The target is a DUF3224 domain-containing protein from a Pseudoalteromonas species.

Target sequence: MQLTGVYEIINWQETTEKQFDDGAKLSKAMVSLCYKGEIEGNSEVYYQLHYTEAGDVEFNGFEAVTGCFSGQQGKIVLMHSGRFKHGKAQSNFTVVQSDVDNIAVGDKGSFESTEGKKANYQITHN

Starting binder sequence: MTERERALAEVLAEIRRRRAEFDSYFRRQYGYSVDEIPEDDNEMPAQAYRNLVRWAKRVLRERFGIDV

The predicted pose of the binder on its target:
């Protein structure tokens, strides 16, 4: 079983935590997202980001999604391992908390940027 | 071609490649080129692109004496 759809970035708040002399930096961000598709809801994600001097990014963090998951209201938490490289933002994530029946801890998913401030997501439940 | 000229050509090719990847992203995501990124855009892709621009300027100045 797979849940798919599109999310949109609603708000991005970021603070630089450390600036390196070569231009690389570490930052943290709180991002608000709106989910559509088989997930209908909203989320907040808390990223740590590393920007290389040449503009590649790796980001990791946790996302709390609240909404309707294929018709079942609940909440899940995702653990992201993401990157912005080669003109694309993407992440692989794992479900680390769930109170909905059709999504379990350990389930895997991903997102990939598409158009606008949007990304395609999928979560696979076995 | 001298080793200096070869090194400069390689840096310029890398800058062009990375810039093209960003330009494709911004055109797809927002409908405008990297030259049109709003100055007050502080989201991750814009911050990443500004790092590329700063890196390119620094490398060209420090290794090759070129101001851009």
């Amino acid at each position: 079983m797979q849940l798919t759809g599109v999310y949109e970035i609603i708000n991005w708040q970021e603070t630089t935590e450390k600036q390196f002399d070569d231009g690389a930096k570490l930052s943290k961000a709180m991002v608000s997202l709106c989910y559509k598709g088989e997930i209908e809801g909203n989320s907040e994600v808390y990223y740590q980001l590393h920007y290389t001097e040449a503009g590649d990014v790796e980001f990791n963090g946790f996302e709390a999604v609240t909404g309707c998951f294929s018709g079942q209201q609940g909440k899940i938490v995702l653990m992201h391992s993401g990157r912005f490289k080669h003109g694309k933002a993407q992440s692989n994530f794992t479900v680390v908390q769930s109170d909905v029946d059709n999504i379990a801890v350990g389930d895997k998913g991903s997102f990939e940027s598409t158009e606008g401030k949007k990304a395609n997501y999928q979560i696979t439940h076995n | 071609m001298t080793e200096r000229e070869r090194a400069l050509a390689e840096v310029l090719a890398e800058i062009r490649r990375r810039r093209a990847e960003f330009d494709s992203y911004f055109r797809r995501q927002y409908g405008y080129s990297v030259d049109e990124i709003p100055e007050d855009d502080n989201e991750m892709p814009a911050q990443a692109y500004r790092n590329l621009v700063r890196w390119a300027k620094r490398v060209l100045r420090e290794r090759f004496g070129i101001d851009v």

All structures here are computer models, and every effect on binding is predicted from them rather than measured.

## Variant 1: E21Y

When E21Y is applied to the starting binder, our first template, binding is predicted to weaken. Glu21, in the binder's first helix, rests against the target's His86 and hydrogen-bonds to it. Tyrosine keeps the contact but not the bond, and the binder also loosens around the target's Gly116 and Lys117. The larger ring may nudge the helix out of place.

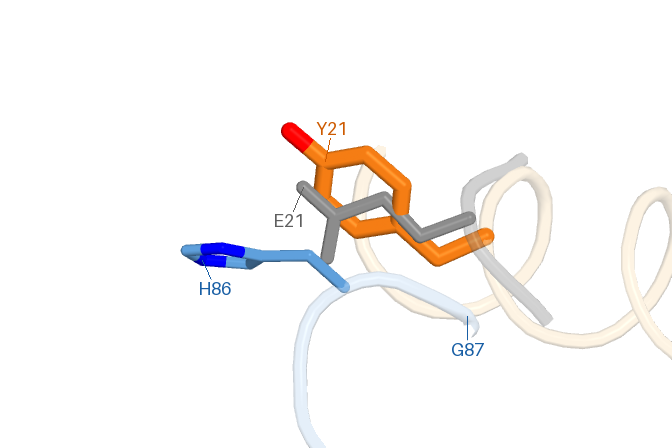
E21Y near the target's His86 and Gly87, with the old side chain gray, the new one orange and target residues blue. In every panel, a dashed line is a polar contact in that particular model; a bond that most other predictions lack is treated as absent in the text.

## Variant 2: Q29N and E43S

The binder carrying Q29N and E43S matches the template in predicted binding. Shortening Gln29 in the first helix removes its hydrogen bonds to the target's backbone at Glu115 and Gly116. In the binder's loop, serine gives up Glu43's contact with the target's Trp12 and its salt bridge to Lys117. Either these interactions matter little or the substitutions offset each other.

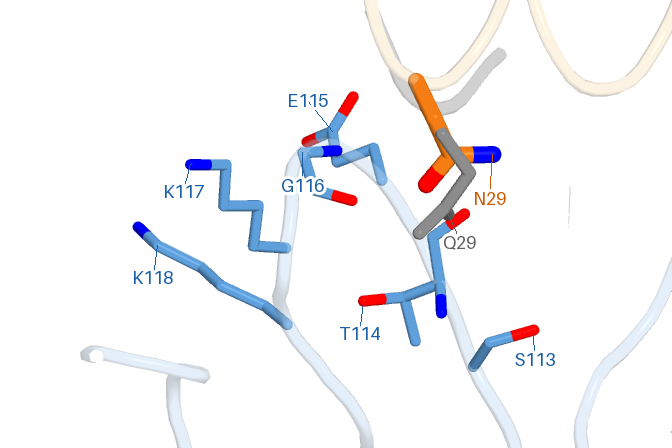
Q29N beside the target's Ser113 through Lys118.

## Variant 3: R18M, Q47M and A48P

What R18M, Q47M and A48P do to predicted binding is weaken it sharply. The model cannot place this binder reliably. In the template, Arg18 forms a salt bridge with the target's Asp56, and Gln47 hydrogen-bonds to its Glu14, Lys25 and Tyr51. Methionine can fill neither role, and proline may distort the second helix where Ala48 meets the target. Any of these could be responsible.

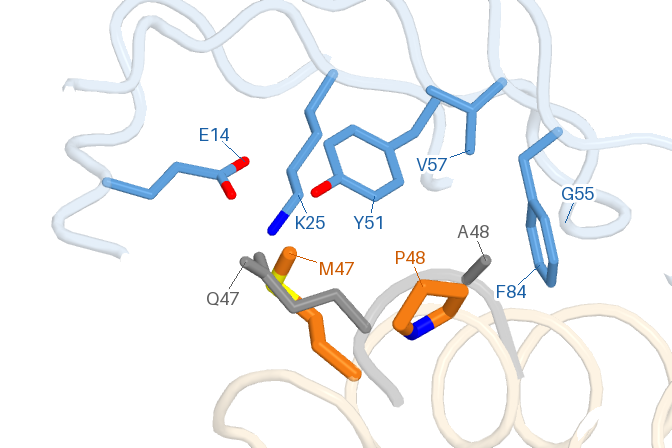
A48P and Q47M laid onto the template's pose, near the target's Glu14, Lys25, Tyr51 and Phe84.

## Variant 4: N51L and L52Y

When N51L and L52Y are modeled, the complex is stabilized. In the second helix, Asn51 hydrogen-bonds to the target's backbone at Gly23 and Thr52, whereas leucine lies against its Lys25 and Tyr51. The binder's Tyr52 only grazes the area around the target's Ala54, where Leu52 sat. The new nonpolar contact plausibly outweighs several lost hydrogen bonds, though neither substitution is tested alone. This pair enters the template.

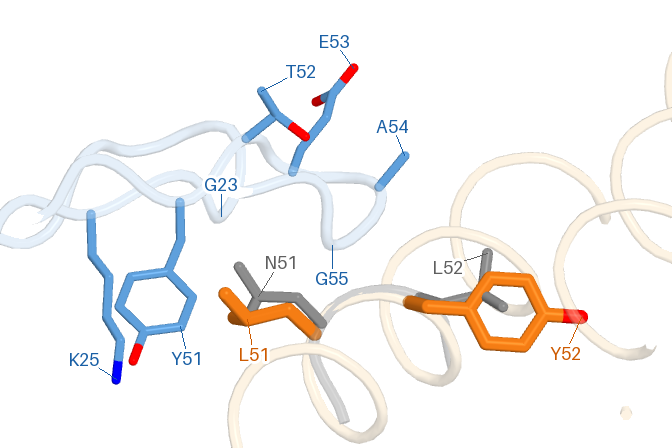
N51L and L52Y beside the target's Gly23, Lys25 and Tyr51 through Gly55.

## Variant 5: Q29N

The prediction for Q29N on its own is an improvement. The binder's Gln29 hydrogen-bonds to the target's backbone from Thr114 to Gly116, while the shorter asparagine only brushes that stretch. The binder's Arg28 also loses its bond to the target's Gly87. These contacts do not explain the gain, but Asn29 is carried forward.

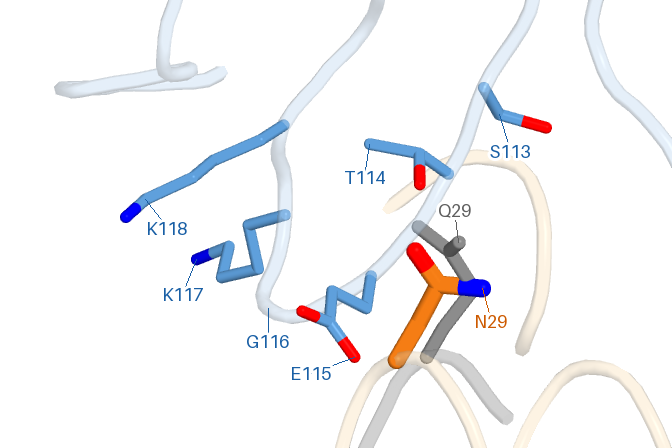
Q29N alongside the target's Ser113 through Lys118.

## Variant 6: Q47K

If Q47K is introduced, binding is expected to weaken greatly, and the model finds no dependable placement. The amide of the binder's Gln47 can both donate and accept hydrogen bonds, which suits the target's oppositely charged Glu14 and Lys25. Lysine can only donate, and probably brings positive charge too close to Lys25.

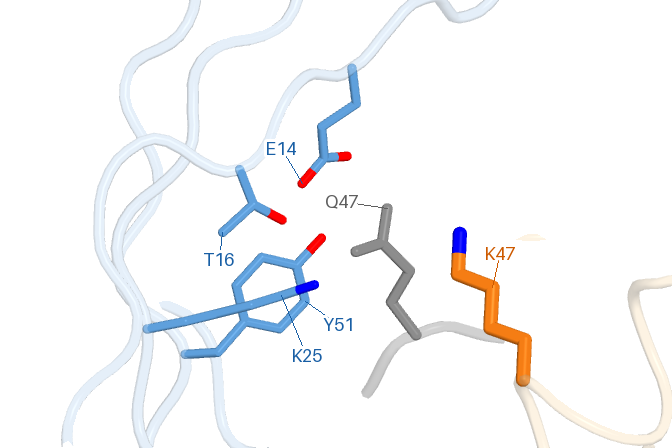
Q47K laid onto the template's pose, near the target's Glu14, Thr16, Lys25 and Tyr51.

## Variant 7: L51A and R58E

With L51A and R58E applied, the modeled grip on the target weakens. Alanine is too short to reach the target's Lys25 and Tyr51 as Leu51 does. Farther along the second helix, Arg58 hydrogen-bonds to the backbone of the target's Asp22 and forms a salt bridge with its Glu53. Glutamate loses both and puts negative charge near these acids. Either change could be costly.

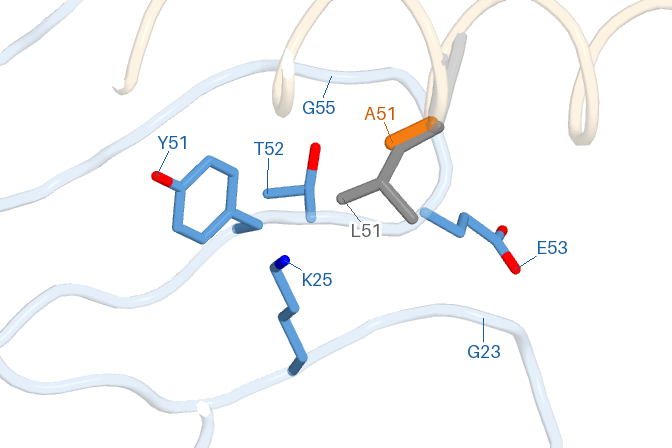
L51A near the target's Lys25, Tyr51, Thr52 and Glu53.

## Variant 8: Y30L and R58K

A binder with Y30L and R58K is predicted to bind about as well as the template. Leucine takes over Tyr30's contact with the target's Lys117, and lysine reproduces Arg58's interactions with its Asp22 and Glu53. Both replacements seem to offer enough of the original chemistry.

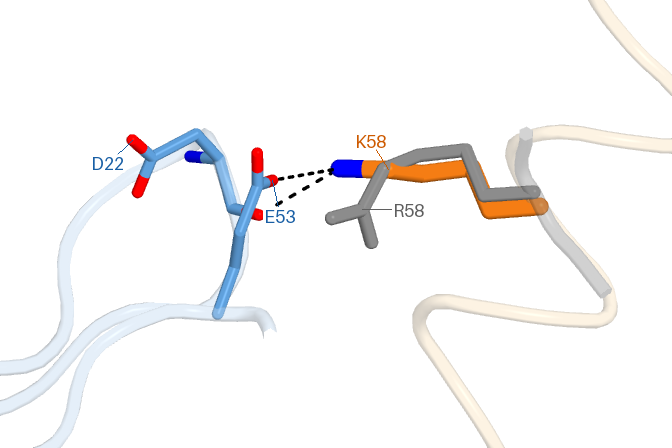
R58K with the target's Asp22 and Glu53.

## Variant 9: R18E and Y25H

The effect of R18E and Y25H is a large drop in predicted binding. Glutamate forfeits Arg18's salt bridge to the target's Asp56. Histidine loses Tyr25's contact with the target's Phe84 and settles along His86 to Lys88. The binder's Phe22 likewise leaves the target's Gly55 and Phe84, suggesting that the first helix slides off its hydrophobic seat.

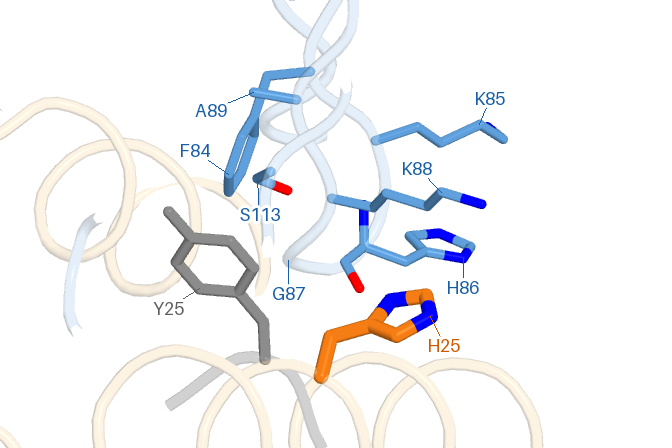
Y25H beside the target's Phe84 through Ala89.

## Variant 10: R58K

When R58K is modeled alone, the complex is essentially unaffected. The binder's lysine again bonds to the target's Asp22 backbone and pairs with its Glu53, so the two basic side chains look interchangeable here.

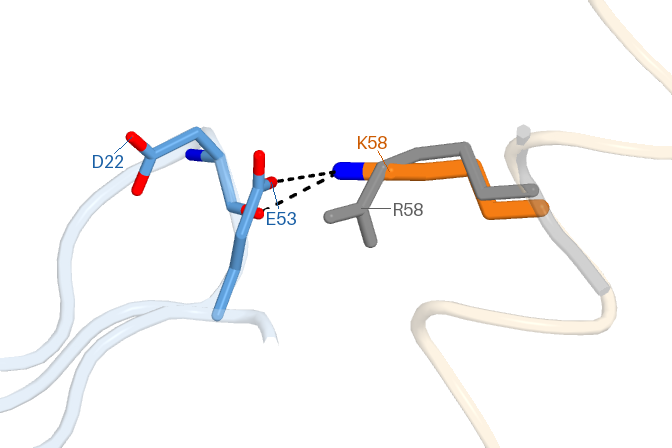
R58K next to the target's Asp22 and Glu53.

## Variant 11: R58I

For R58I, the predicted change is neutral. Isoleucine makes no lasting contact with the target, so the salt bridge to its Glu53 appears dispensable. The binder's Arg54 picks up a hydrogen bond to the target's Asp22 backbone, which may compensate.

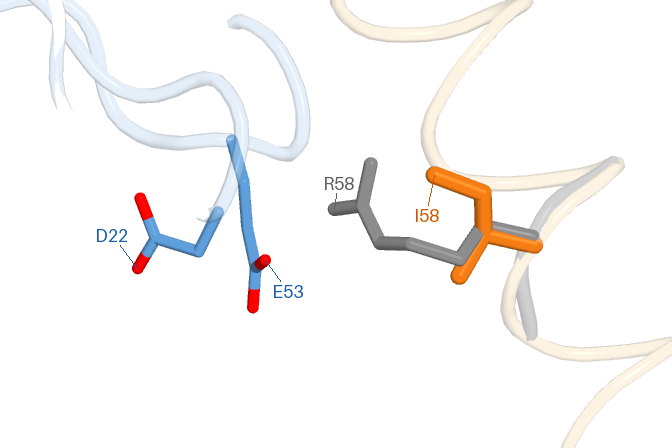
R58I near the target's Asp22 and Glu53.

## Variant 12: A48V

If the binder takes on A48V, predicted binding falls steeply, with no trustworthy docked structure. Ala48 in the second helix nestles among the target's Tyr51, Gly55 and Phe84. That space probably fits a methyl group but not valine's branched side chain.

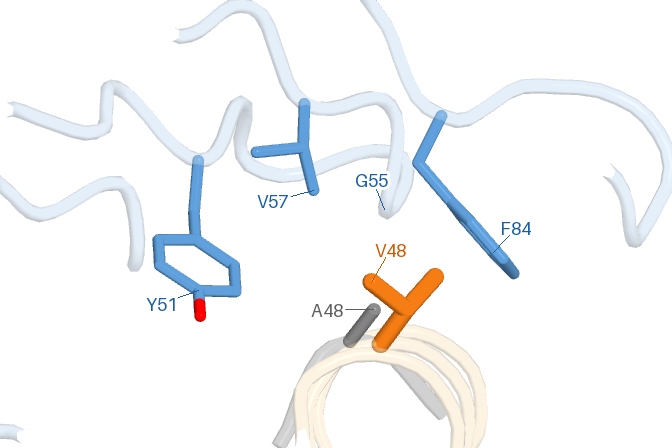
A48V among the target's Tyr51, Gly55, Val57 and Phe84.

## Variant 13: E21D, N29Q and Y30K

Once E21D, N29Q and Y30K are applied, modeled binding strengthens. Aspartate keeps the contact with the target's His86, while lysine gives up Tyr30's contact with its Lys117. The restored Gln29 now hydrogen-bonds to the target's backbone at Thr114 and Lys118, and the binder's main chain at residues 28 and 29 bonds to that of the target's Gly116 and Lys117.

This closer fit at the helix end may explain the gain. Since asparagine won earlier, glutamine's value seems to depend on its neighbors. All three substitutions join the template.

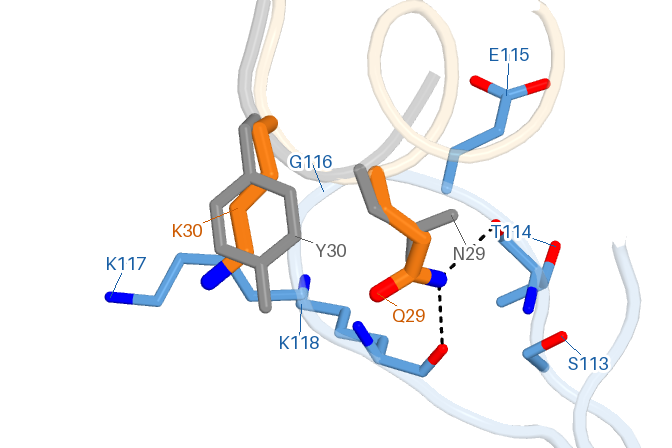
N29Q and Y30K beside the target's Ser113 through Lys118.

## Variant 14: Y25N, M44Y and Y52F

The binder bearing Y25N, M44Y and Y52F falls far below the template in predicted binding and cannot be positioned with confidence. Its Met44 normally fills a hydrophobic pocket formed by the target's Trp12, Leu49, Tyr51, Val57, Phe59 and Phe84. A rigid tyrosine may not fit where flexible methionine does. Asparagine also removes Tyr25's ring from the target's Phe84, so the cause is not isolated.

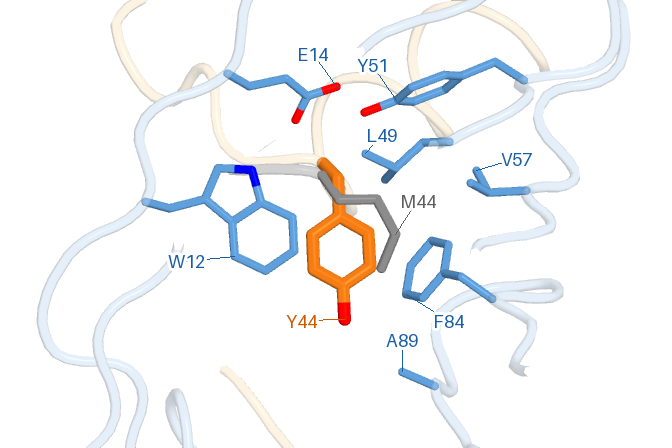
M44Y among the target's Trp12, Leu49, Tyr51, Val57 and Phe84.

## Variant 15: K30E, E43S and Y52A

What K30E, E43S and Y52A do together is lower predicted binding, even though Glu30 gains a salt bridge to the target's Lys117. Serine drops Glu43's contact with the target's Trp12, and Ala52 touches the target as lightly as Tyr52 does. The binder's Leu51 also slips off the target's Lys25, hinting that bulk at position 52 may support its neighbor.

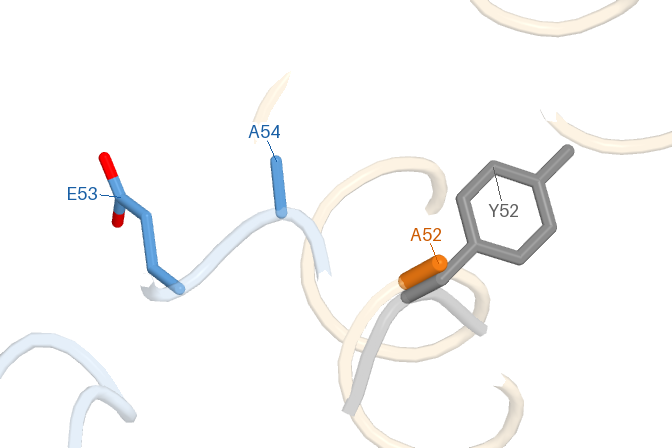
Y52A near the target's Glu53 and Ala54.

## Variant 16: Y25E

When Y25E is modeled, the complex is strongly destabilized. Glutamate sits by the target's Gly87 and Lys88 and no longer covers its Phe84. The binder's Phe22 loses the target's Gly55, and the main-chain bonds to Gly116 and Lys117 disappear. This single substitution suggests that Tyr25's ring helps seat the whole first helix.

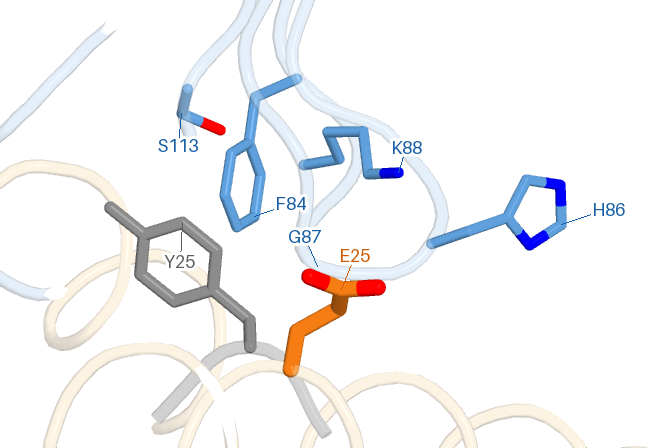
Y25E near the target's Phe84, His86, Gly87 and Lys88.

## Variant 17: R18H, F22M and Q29M

The predicted result of R18H, F22M and Q29M is a major setback. His18 bonds to the target's Ala54 backbone but lacks the salt bridge to Asp56. Met22 keeps the target's Gly55 and loses Phe84. Met29 lies along the target's Ser113 to Lys118 region without glutamine's side-chain hydrogen bonds. The blame cannot be divided among them.

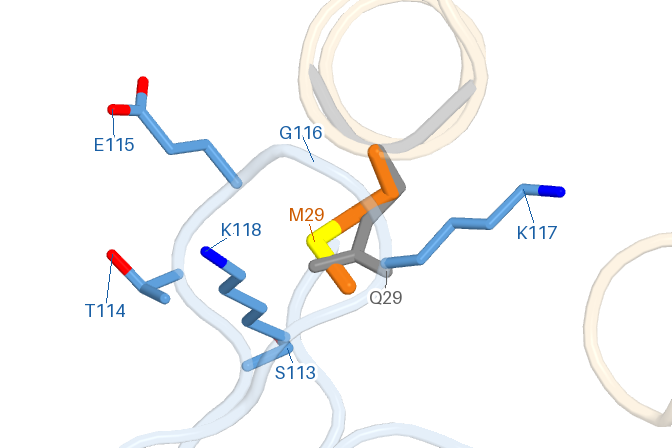
Q29M along the target's Ser113 through Lys118.

## Variant 18: Q47M, L51Y and Y52F

If Q47M, L51Y and Y52F are introduced, binding is expected to weaken. The binder's new Tyr51 spreads over the target's Gly23 to Lys25 and hydrogen-bonds to its Gln19, while Phe52 remains peripheral. Met47 still touches the target's Tyr51 but cannot bond to Glu14 and Lys25, a loss that may outweigh the added contact.

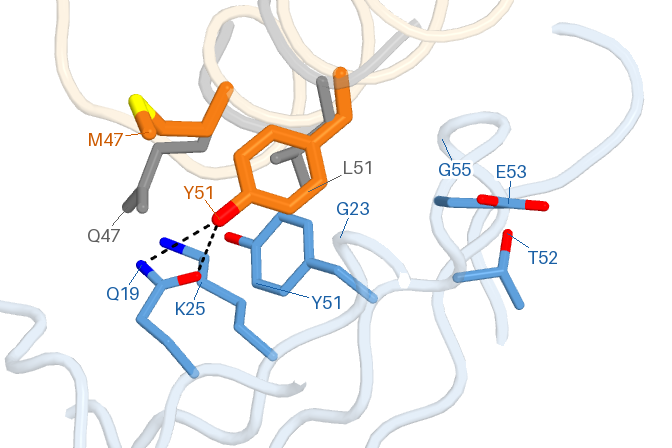
L51Y and Q47M near the target's Gln19, Gly23, Lys25 and Tyr51.

## Variant 19: R28F

With R28F applied, predicted binding stays about the same. Phenylalanine lacks Arg28's hydrogen bond to the target's Gly87, but still rests on its Thr114 and Glu115 and keeps the main-chain bond to Gly116. The side chain's charge therefore seems unimportant.

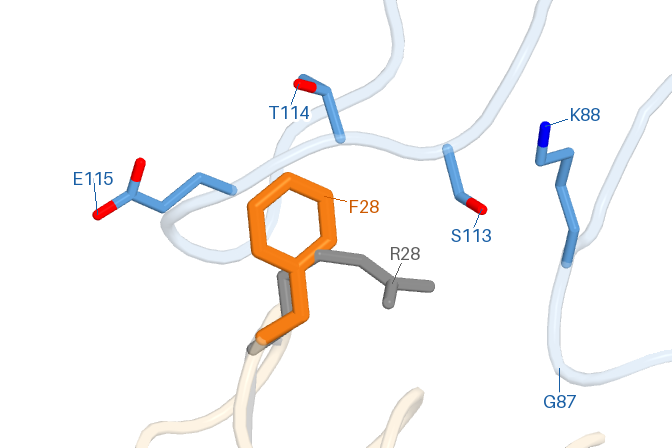
R28F beside the target's Gly87, Thr114 and Glu115.

## What the predictions favor

The best design is variant 13, which differs from the start by E21D, Y30K, N51L and L52Y. Its modeled interface is confident, and its predicted binding is far better than the starting binder's.

Final binder sequence: MTERERALAEVLAEIRRRRADFDSYFRRQKGYSVDEIPEDDNEMPAQAYRLYVRWAKRVLRERFGIDV

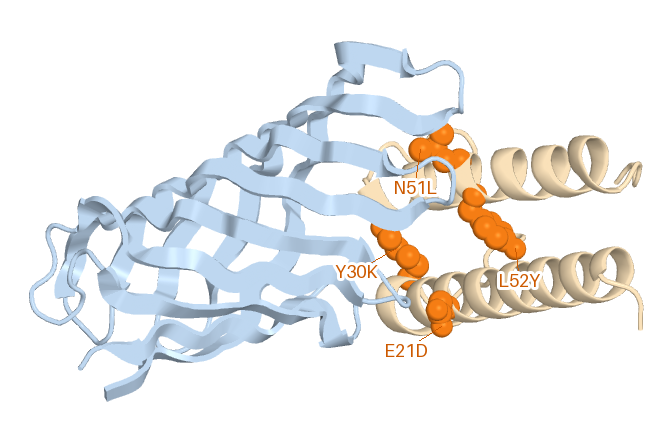
The final complex, with the target pale blue, the binder pale orange and side chains that differ from the start as orange spheres.

The predictions favor a binder that covers the hydrophobic patch around the target's Tyr51 and Phe84. That means a tiny alanine at binder position 48 and an aromatic tyrosine at 25. Flexible Met44 and aromatic Phe22 also look worth keeping, though they were changed only alongside other residues.

Around that core, the models prefer a neutral amide at binder position 47 for the target's Glu14 and Lys25, leucine at 51 beside a bulky residue at 52, and probably arginine at 18 for the target's Asp56. The end of the first helix does well lying against the target's Thr114 to Lys118 backbone, with glutamine or asparagine at 29 depending on context. Binder positions 28, 30 and 58 are more forgiving.

The changes to avoid in the binder are extra bulk at 48, positive charge at 47, tyrosine at 21, and trading Tyr25 for a smaller polar or charged side chain.